# Nanobody design against a Rhabditida glutaredoxin domain-containing protein

The starting design was a 124-residue nanobody (VHH) that lay against a glutaredoxin domain-containing protein from Rhabditida, using its CDR3 loop and a broad face of CDR1, CDR2 and framework residues. All structures and outcomes here were computed, not measured.

Target sequence: MNGGYMGVARQNGGYGYSYRSYIERQSRRYPVMIYTLVQCVPCNRAKHLLATTYPDVPSHYLELVGVEDWQRQLQADLHQMTGQVTFPYIFVCGDFIGGASNLFEMHKSGQLRQVLNNCMPRQ

Starting nanobody: QVKLEESGGGLVQAGGSLRLSCAASERTDSIEYMAWFRQAPGAEREFVAVIRWNGGKTYYADSVKGRFTISRDNAKVTVYLQMNNLKREDTAVYFCAVILSSSEGGIIILQTYWGQGTQVTVSS

The two are predicted to dock like this:
């Protein structure tokens, strides 16, 4: 993947900063949280599936252009936390599920709808 | 919704120059980056250049370094792409992109919005 990471790299944590707490907080805040690159084919496929088949589910994205040093640090932290080296990084109900192919497999099996139904807010 | 208006495309001979412009309106307080991407027929849309709105730092795809320059006018909320020494392989539809930030419950979100595209055709 020729992208990188964008965002908060030069803040207080630029000299050893970890995005682990940010990632954990973001992934638990929303039923679906996805770290993506701008114009990434598997990322676009995942977004399309969610938009067309799960419009009832709030999904949130951090879309990176992939050119800045802080982007490398964010992806390095994602890699360390998940074991995955490529975008997209997809979290469902706070749990890392993998990339686009993993999301599609959960969708095809019916598991994605079941998991989301269990973690959607009760109103 | 942010609006993007692109201009400056056209037909040019190889070795020539063009300057693209893209003006943003609405939600302009939220701009983090403005960028250019391009898509040749039958190909995936690819990154060309990006400028970080605050501070103006620029980045380029290897294929255009030294030939293309991205710049901005903060007052007009406009990004430019100066394309010099154009080659036939630069022929594509060029898309302006804006990456906006938003805060929802204290969480930062980055999302990309696209212009309609402007055609650049480089003839021999």
């Amino acid at each position: 993947m020729n992208g990188g990471y964008m965002g908060v790299a030069r803040q207080n944590g630029g000299y050893g900063y970890s995005y682990r707490s940010y990632i954990e907080r973001q992934s638990r805040r929303y039923p679906v949280m996805i770290y993506t690159l701008v114009q990434c084919v598997p990322c676009n496929r995942a977004k399309h599936l969610l938009a067309t088949t799960y419009p009832d589910v709030p999904s949130h994205y951090l879309e990176l252009v992939g050119v800045e040093d802080w982007q490398r640090q964010l992806q390095a932290d994602l890699h360390q936390m998940t074991g995955q080296v490529t975008f997209p990084y997809i979290f469902v109900c706070g749990d890392f599920i993998g990339g686009a192919s993993n999301l599609f497999e959960m969708h095809k099996s019916g598991q994605l709808r079941q998991v989301l139904n269990n973690c959607m807010p009760r109103q | 919704q942010v609006k993007l208006e692109e201009s400056g495309g056209g037909l040019v001979q190889a070795g020539g120059s063009l300057r693209l412009s893209c003006a943003a309106s609405e939600r302009t307080d939220s701009i983090e980056y403005m960028a250019w991407f391009r898509q040749a027929p039958g190909a995936e849309r690819e990154f060309v250049a990006v400028i970080r709105w605050n501070g103006g730092k620029t980045y380029y795809a290897d294929s255009v370094k030294g030939r293309f320059t991205i710049s901005r006018d903060n007052a007009k909320v406009t990004v430019y792409l100066q394309m010099n020494n154009l080659k036939r392989e630069d022929t594509a539809v060029y898309f302006c992109a804006v990456i906006l930030s938003s805060s929802e419950g204290g969480i930062i979100i980055l999302q990309t919005y696209w212009g309609q595209g402007t055609q650049v055709t480089v003839s021999s």

Numbering is sequential along each chain, with no antibody scheme. Target residues are labelled as such, and all others belong to the nanobody.

In CDR3, I107 and I108 lay against the target helix carrying Y22 and Q26. I109 and L110 ran along the target's H60–E63 strand, with L110 pairing backbone to backbone with target E63. F37, T112 and W114 gathered around target V38, while F47 and V50 covered target V65 and V67. Y33, R52 and Y59 made polar contacts with target E68.

Each mutant was made from, and compared with, the best design up to that point, called the parent sequence.

## 1. Y59L/I99Q/L110Y

For the Y59L/I99Q/L110Y mutant, the interface was predicted to bind far worse, and it was dropped. In the parent, Y59 had hydrogen-bonded to target E68, I99 had rested on target V65, and L110 on target L62. The mutant could not be placed reliably. Losing a hydroxyl, putting an amide beside a valine and enlarging a strand residue could each have contributed.

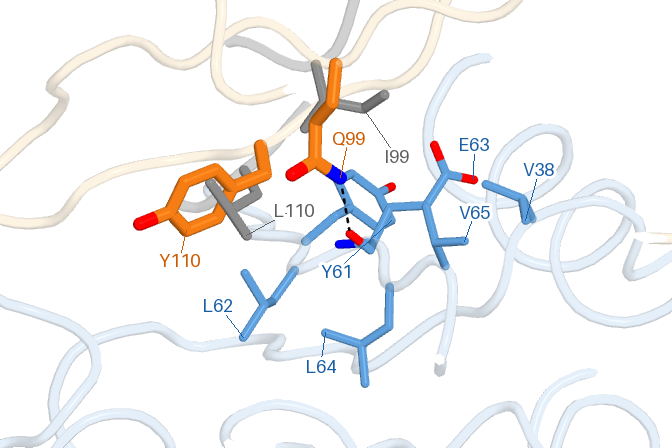
L110Y and I99Q near target V38, L62, E63 and V65, with old side chains in gray, new ones in orange and target residues in blue. Only one of the repeated predictions is pictured each time, with dashes for its possible hydrogen bonds; some don't hold up in repeat predictions, and the text doesn't count them.

## 2. I107E

With I107E in place, predicted binding was stronger than for the parent sequence, so this mutant became the parent. Isoleucine had leaned on target Q26, R29 and Y30. Glutamate lay against target Y22 and Q26 and formed a salt bridge with target R25, plausibly benefiting from this helix's positive charge. I99 also reached target V38, and the E104 backbone bonded to target R29.

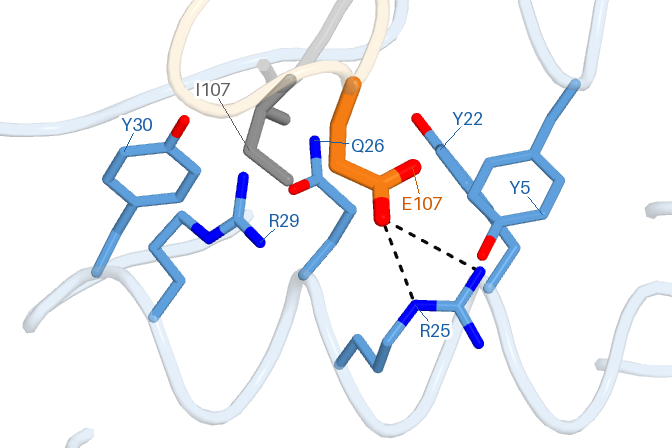
I107E beside target Y22, R25, Q26, R29 and Y30.

## 3. G105Y/E107R/I109L

G105Y/E107R/I109L yielded a binder expected to grip the target less firmly than its parent, which was retained. The pose shifted. Y105 lost glycine's backbone hydrogen bond to target R29, R107 gave up the salt bridge to target R25, and L109 only grazed the strand where isoleucine had met target H60. Arginine probably suited the arginine-rich helix poorly, although its effect was not isolated.

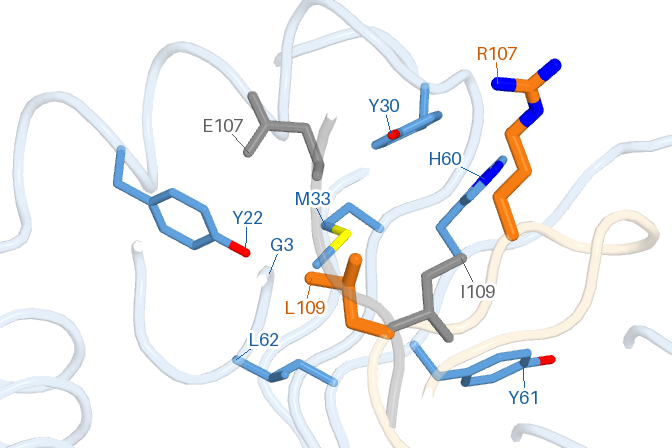
E107R and I109L near target Y22, Y30, H60 and Y61, with the old binder laid onto the new pose.

## 4. S103P/E107I

The sequence containing S103P/E107I was predicted to bind much more loosely and was discarded. S103 had touched target M1 and E107 had paired with target R25, but no dependable pose remained. This mutant was simply the starting design plus S103P. Since that design did dock, proline at 103 likely added to the cost of losing the salt bridge, perhaps by constraining the loop.

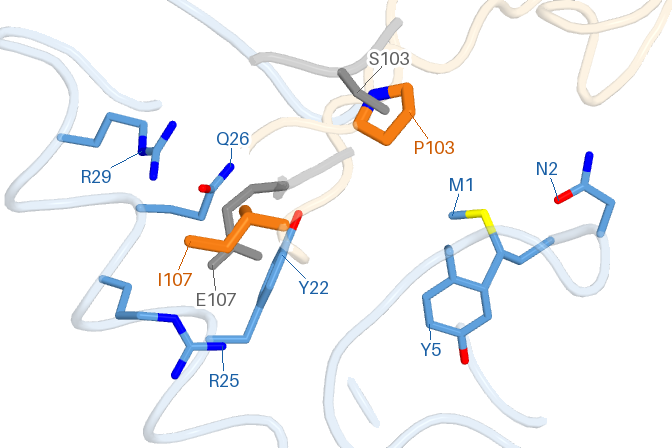
E107I and S103P near target M1, Y22, R25 and Q26.

## 5. G105P/I108W

When G105P/I108W was modeled, it appeared to enhance binding, and both mutations were carried forward. I108 had touched target M6 and made a backbone hydrogen bond to target Y22. Tryptophan spread across target Y5, M6, Y22 and L62, and hydrogen-bonded to the backbone of target Y5 and to target Q26. I109 also gained target Y61.

P105 gave up glycine's bond to target R29, and I99 left target V38 and V65. The broad indole ring offered the more obvious explanation for the gain, but proline may also have helped by stiffening the loop.

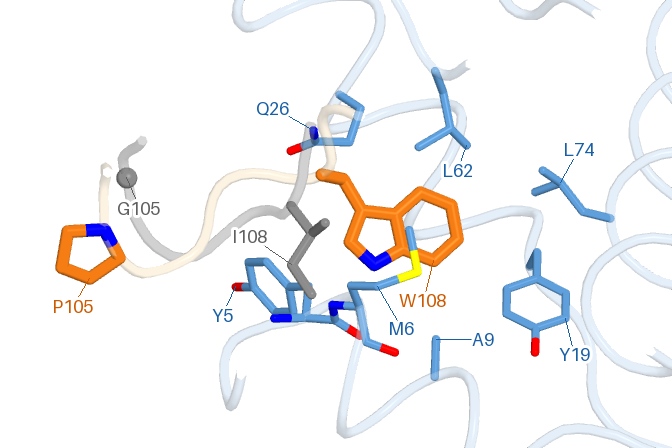
I108W and G105P with target Y5, M6, Q26 and L62.

## 6. I31Q/W108L/L110Y

For the I31Q/W108L/L110Y mutant, computed binding was far worse, so the parent stayed. Position 31 made no lasting contact before or after. L108 still reached target Y22 and L62 and added target W70, but lost target Y5, M6 and Q26. Y110 kept the backbone pairing with target Y61 but lost that with target E63. Reduced coverage and weaker strand pairing were both plausible causes. Elsewhere, E107 gained a salt bridge to target R29 and E32 lost one to target R10.

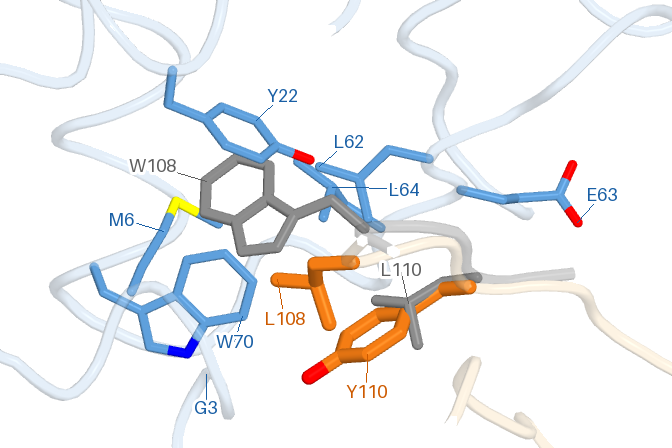
W108L and L110Y among target M6, Y22, L62, E63 and W70.

## 7. R52F/L110D

With R52F/L110D in place, predicted binding was much weaker than for the parent sequence, and neither mutation was kept. The mutant found no reliable pose. Phenylalanine could not reproduce R52's salt bridge to target E68. Aspartate replaced a leucine that had nestled against target M6, L62 and E63, likely an unfavorable spot for a negative charge, being partly hydrophobic and already acidic.

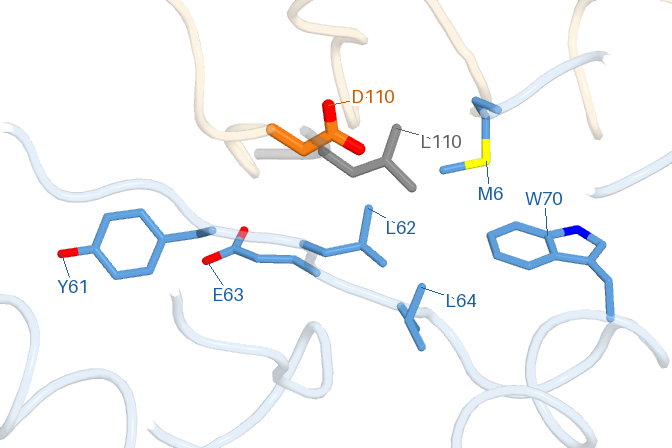
L110D near target M6, L62 and E63, with the mutant laid onto the earlier design's pose.

## 8. E32Y/E107L

E32Y/E107L yielded a binder predicted to grip the target more firmly, and it became the parent. E32 had formed a salt bridge with target R10, whereas tyrosine packed against target W70 and hydrogen-bonded to it. E107, which by then was contacting target Y30, gave way to a leucine lying on target Q26 and R29. Y33 gained target V65, and R52 lost its salt bridge to target E68. Together, the two mutations suggested that close packing could outweigh exposed charge pairs.

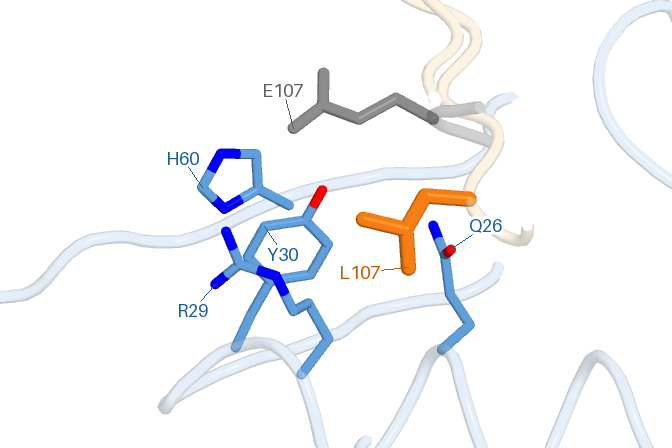
E107L beside target Q26, R29, Y30 and H60.

## 9. S103H/W108Q

The sequence containing S103H/W108Q bound more loosely in the prediction and was set aside. Neither residue at 103 engaged the target consistently. Q108 kept the backbone hydrogen bond to target Y22 but lost the one to target Q26, along with tryptophan's packing on target L62 and W70. A slimmer, polar side chain probably covered this hydrophobic patch poorly.

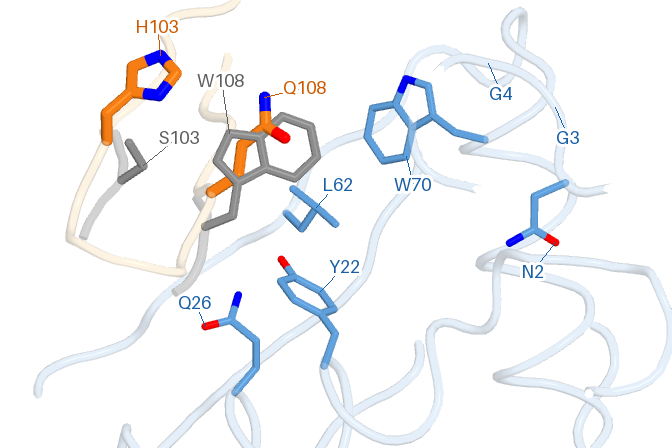
W108Q and S103H with target Y22, Q26, L62 and W70.

## 10. W108A/L110D/Q111H

In the model, W108A/L110D/Q111H appeared to impair binding severely, leaving the parent in place. The pose moved. A108 contacted target H60 and L62 but lost target Y22, Q26 and W70. D110 lost the backbone pairing with target Y61 and E63 and the packing on target L62 and W70. Position 111 only brushed target E63 either way. New polar contacts from Y32 and R52 to target E68 apparently could not compensate for stripping hydrophobic bulk from CDR3.

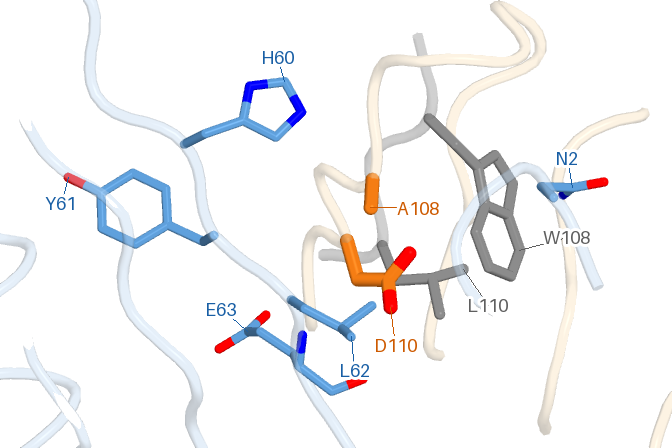
W108A and L110D along target H60–E63, with the old binder laid onto the new pose.

## 11. Y32P/Y33G

For the Y32P/Y33G mutant, the interface was expected to bind far worse, and it was rejected. Y32 had engaged target W70, while Y33 had lain on target V65 and E68 and hydrogen-bonded to target E68 and Q71. No credible pose survived the loss of both rings and their hydroxyls. Proline next to glycine may also have reshaped CDR1.

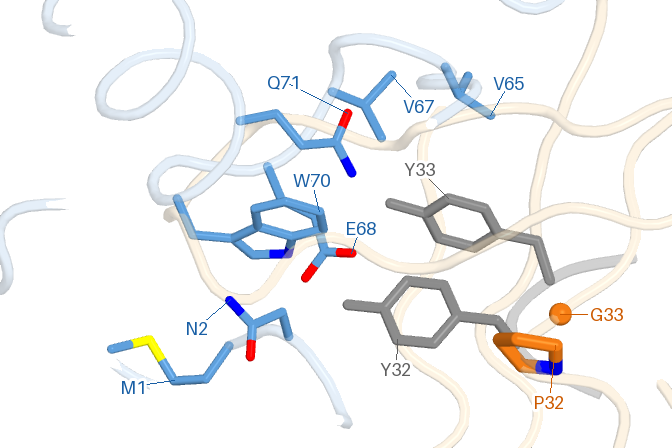
Y33G and Y32P near target V65, E68, W70 and Q71, with the mutant laid onto the earlier design's pose.

## 12. T112S

With T112S in place, predicted binding was about the same as for the parent sequence, which was kept. Serine preserved threonine's contact with target V38 and its backbone and side-chain hydrogen bonds to target E63. Although I109 slipped off target M33, the threonine methyl group seemed to contribute little.

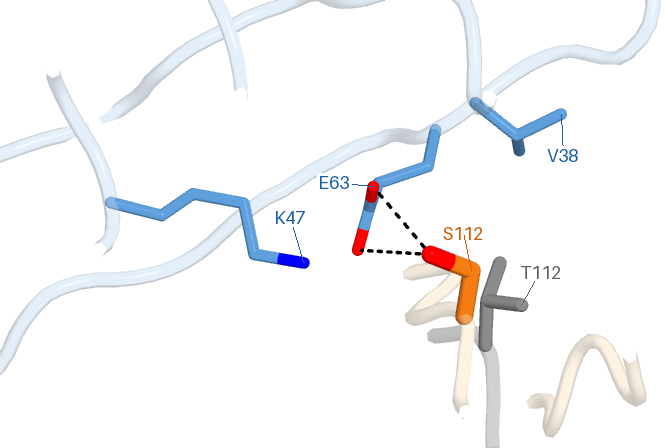
T112S beside target V38, K47 and E63.

## 13. Y32F/L110F

Y32F/L110F yielded a binder computed to grip the target far less firmly, and it was not pursued. Without the hydroxyl, F32 lost the hydrogen bond to target W70 and only skimmed it. F110 kept all of leucine's contacts. V50 lost target V67 and L107 lost target Q26, while R52 and Y59 regained polar contacts with target E68. These mixed changes did not fully explain so large a drop.

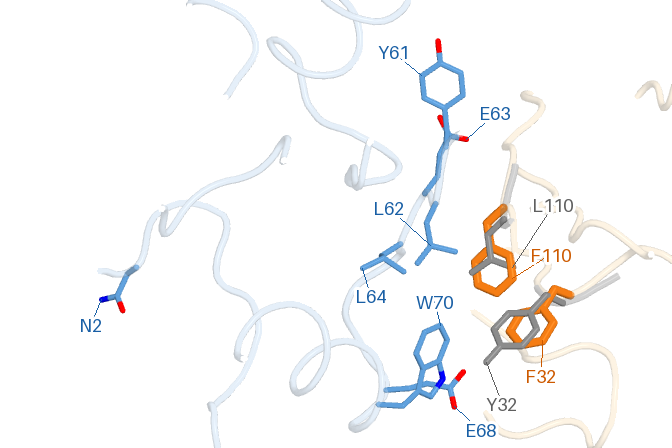
L110F and Y32F with target L62, E63, E68 and W70.

## 14. R52L/Y59F/G106R

The sequence containing R52L/Y59F/G106R was predicted to bind with essentially unchanged tightness and did not replace the parent. R52 had been only marginally in contact, as was L52. F59 lay on target V67 and E68 just as tyrosine had, and R106 kept glycine's backbone hydrogen bond to target R25. A few contacts shifted elsewhere, but this parent seemed to need neither the charge at 52 nor the hydroxyl at 59.

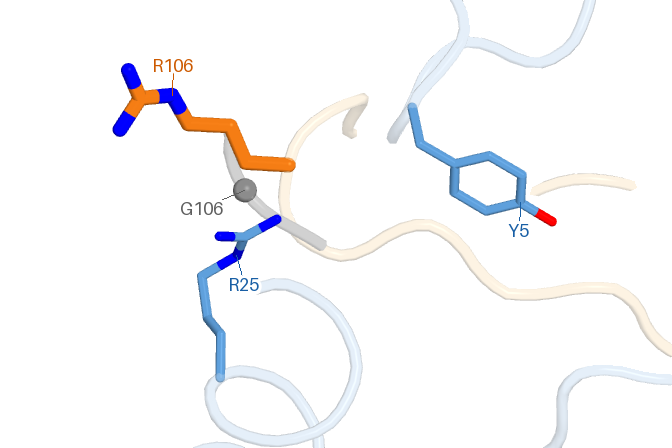
G106R near target Y5 and R25.

## 15. R52D/G106E/L107I

When R52D/G106E/L107I was modeled, it appeared to impair binding, and the parent was retained. D52 formed a salt bridge with target R10 but sat close to the like-charged target E68. E106 lost the backbone hydrogen bond to target R25. I107 lay on target R29 and Y30, where leucine had met target Q26 and R29. Repulsion and the missing hydrogen bond were plausible, though unseparated, causes.

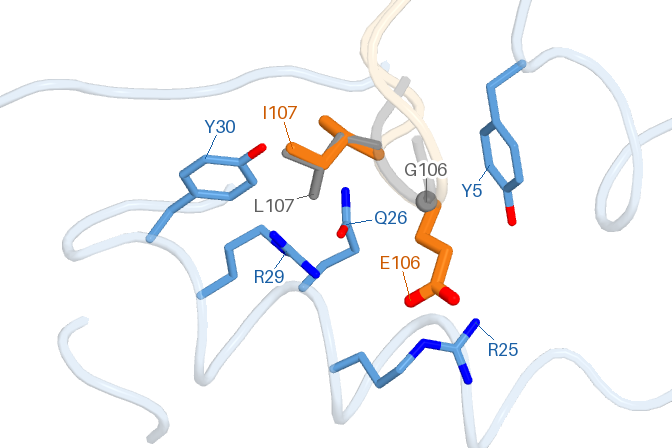
L107I and G106E near target R25, Q26, R29 and Y30.

## 16. E104P/L107I/T112V

For the E104P/L107I/T112V mutant, the interface was predicted to bind better, and it became the parent. E104 had made no stable contact, and proline only lightly touched target Y30 and H60, but the neighboring P105 backbone now hydrogen-bonded to target R29 and Y30. I107 kept leucine's contacts and added target Y30 and H60.

V112 lost the side-chain hydrogen bond to target E63 while keeping the backbone one and the packing on target V38. Some packing was lost elsewhere, including R45 on target Q39. The consecutive prolines may have held CDR3 against the end of the helix, though no single mutation could be credited.

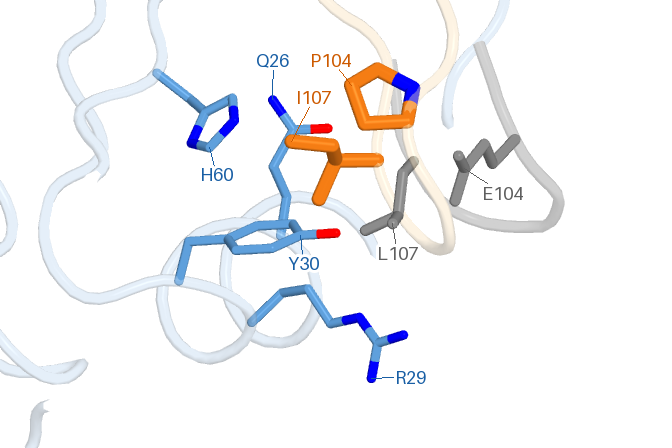
L107I and E104P beside target Q26, R29, Y30 and H60.

## 17. Y32F/R52W

With Y32F/R52W in place, expected binding was much weaker than for the parent sequence, which stayed. The mutant had no trustworthy pose. Y32 had only packed on target W70 and R52 had scarcely reached target E68, so the old contacts explained little. Tryptophan may have been too bulky, although this was also the second large drop involving Y32F.

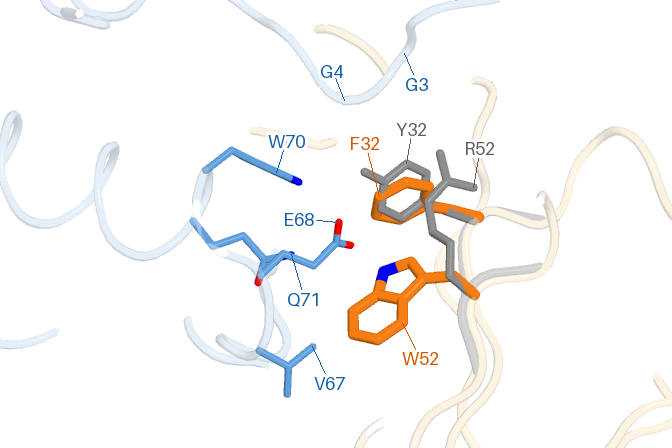
Y32F and R52W near target V67, E68 and W70, with the mutant laid onto the earlier design's pose.

## 18. Y33N

Y33N yielded a binder predicted to grip the target far less firmly, and tyrosine was kept. This mutation alone was enough to leave no reliable pose. Asparagine can form hydrogen bonds, but it probably lacked the reach and ring surface that let Y33 cover target V65 while bonding to target E68 and Q71.

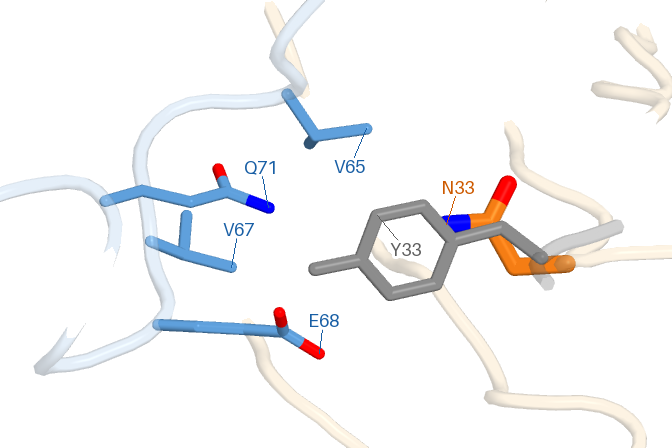
Y33N beside target V65, V67, E68 and Q71.

## The final design

The best design was mutant 16, predicted to bind far better than the start, with a confidently modeled interface. It carried E32Y/E104P/G105P/I108W/T112V, and position 107 had returned to isoleucine.

Final nanobody: QVKLEESGGGLVQAGGSLRLSCAASERTDSIYYMAWFRQAPGAEREFVAVIRWNGGKTYYADSVKGRFTISRDNAKVTVYLQMNNLKREDTAVYFCAVILSSSPPGIWILQVYWGQGTQVTVSS

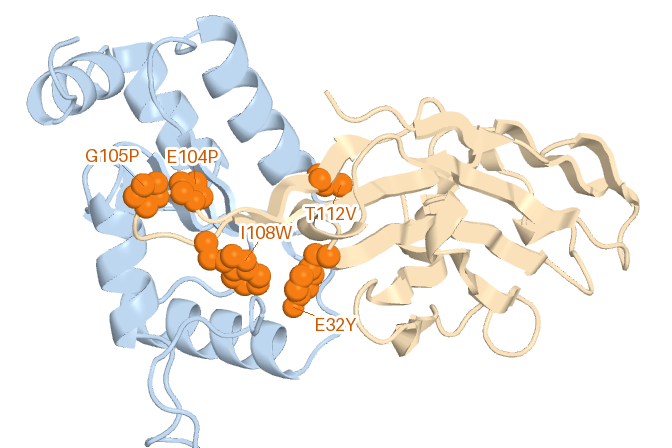
The whole final complex, with the target in pale blue, the binder in pale orange and side chains that differ from the start as orange spheres.

## What this target wants from a binder

The predictions favored a CDR3 that paired with the target's strand and covered the hydrophobic surface beside it. That meant tryptophan at 108, against target M6, L62 and W70, and leucine at 110, with its backbone bonded to target Y61 and E63. I109 supported them on target H60 and Y61. At the target helix, position 107 accepted glutamate or an aliphatic side chain depending on its neighbors, and the best design combined isoleucine with prolines at 104 and 105.

In CDR1, the predictions favored tyrosine at 32, against target W70, and most clearly at 33, spanning target V65, E68 and Q71. F47, V50 and an aromatic residue at 59 covered the target's V65–V67 loop. F37, W114 and a small residue at 112 surrounded target V38.

The predictions argued against shortening Y33 and against proline at 103. Smaller residues at 108, aromatic or acidic residues at 110, phenylalanine at 32, arginine at 107 and aspartate at 52 also looked best avoided, although each was tested only alongside other mutations.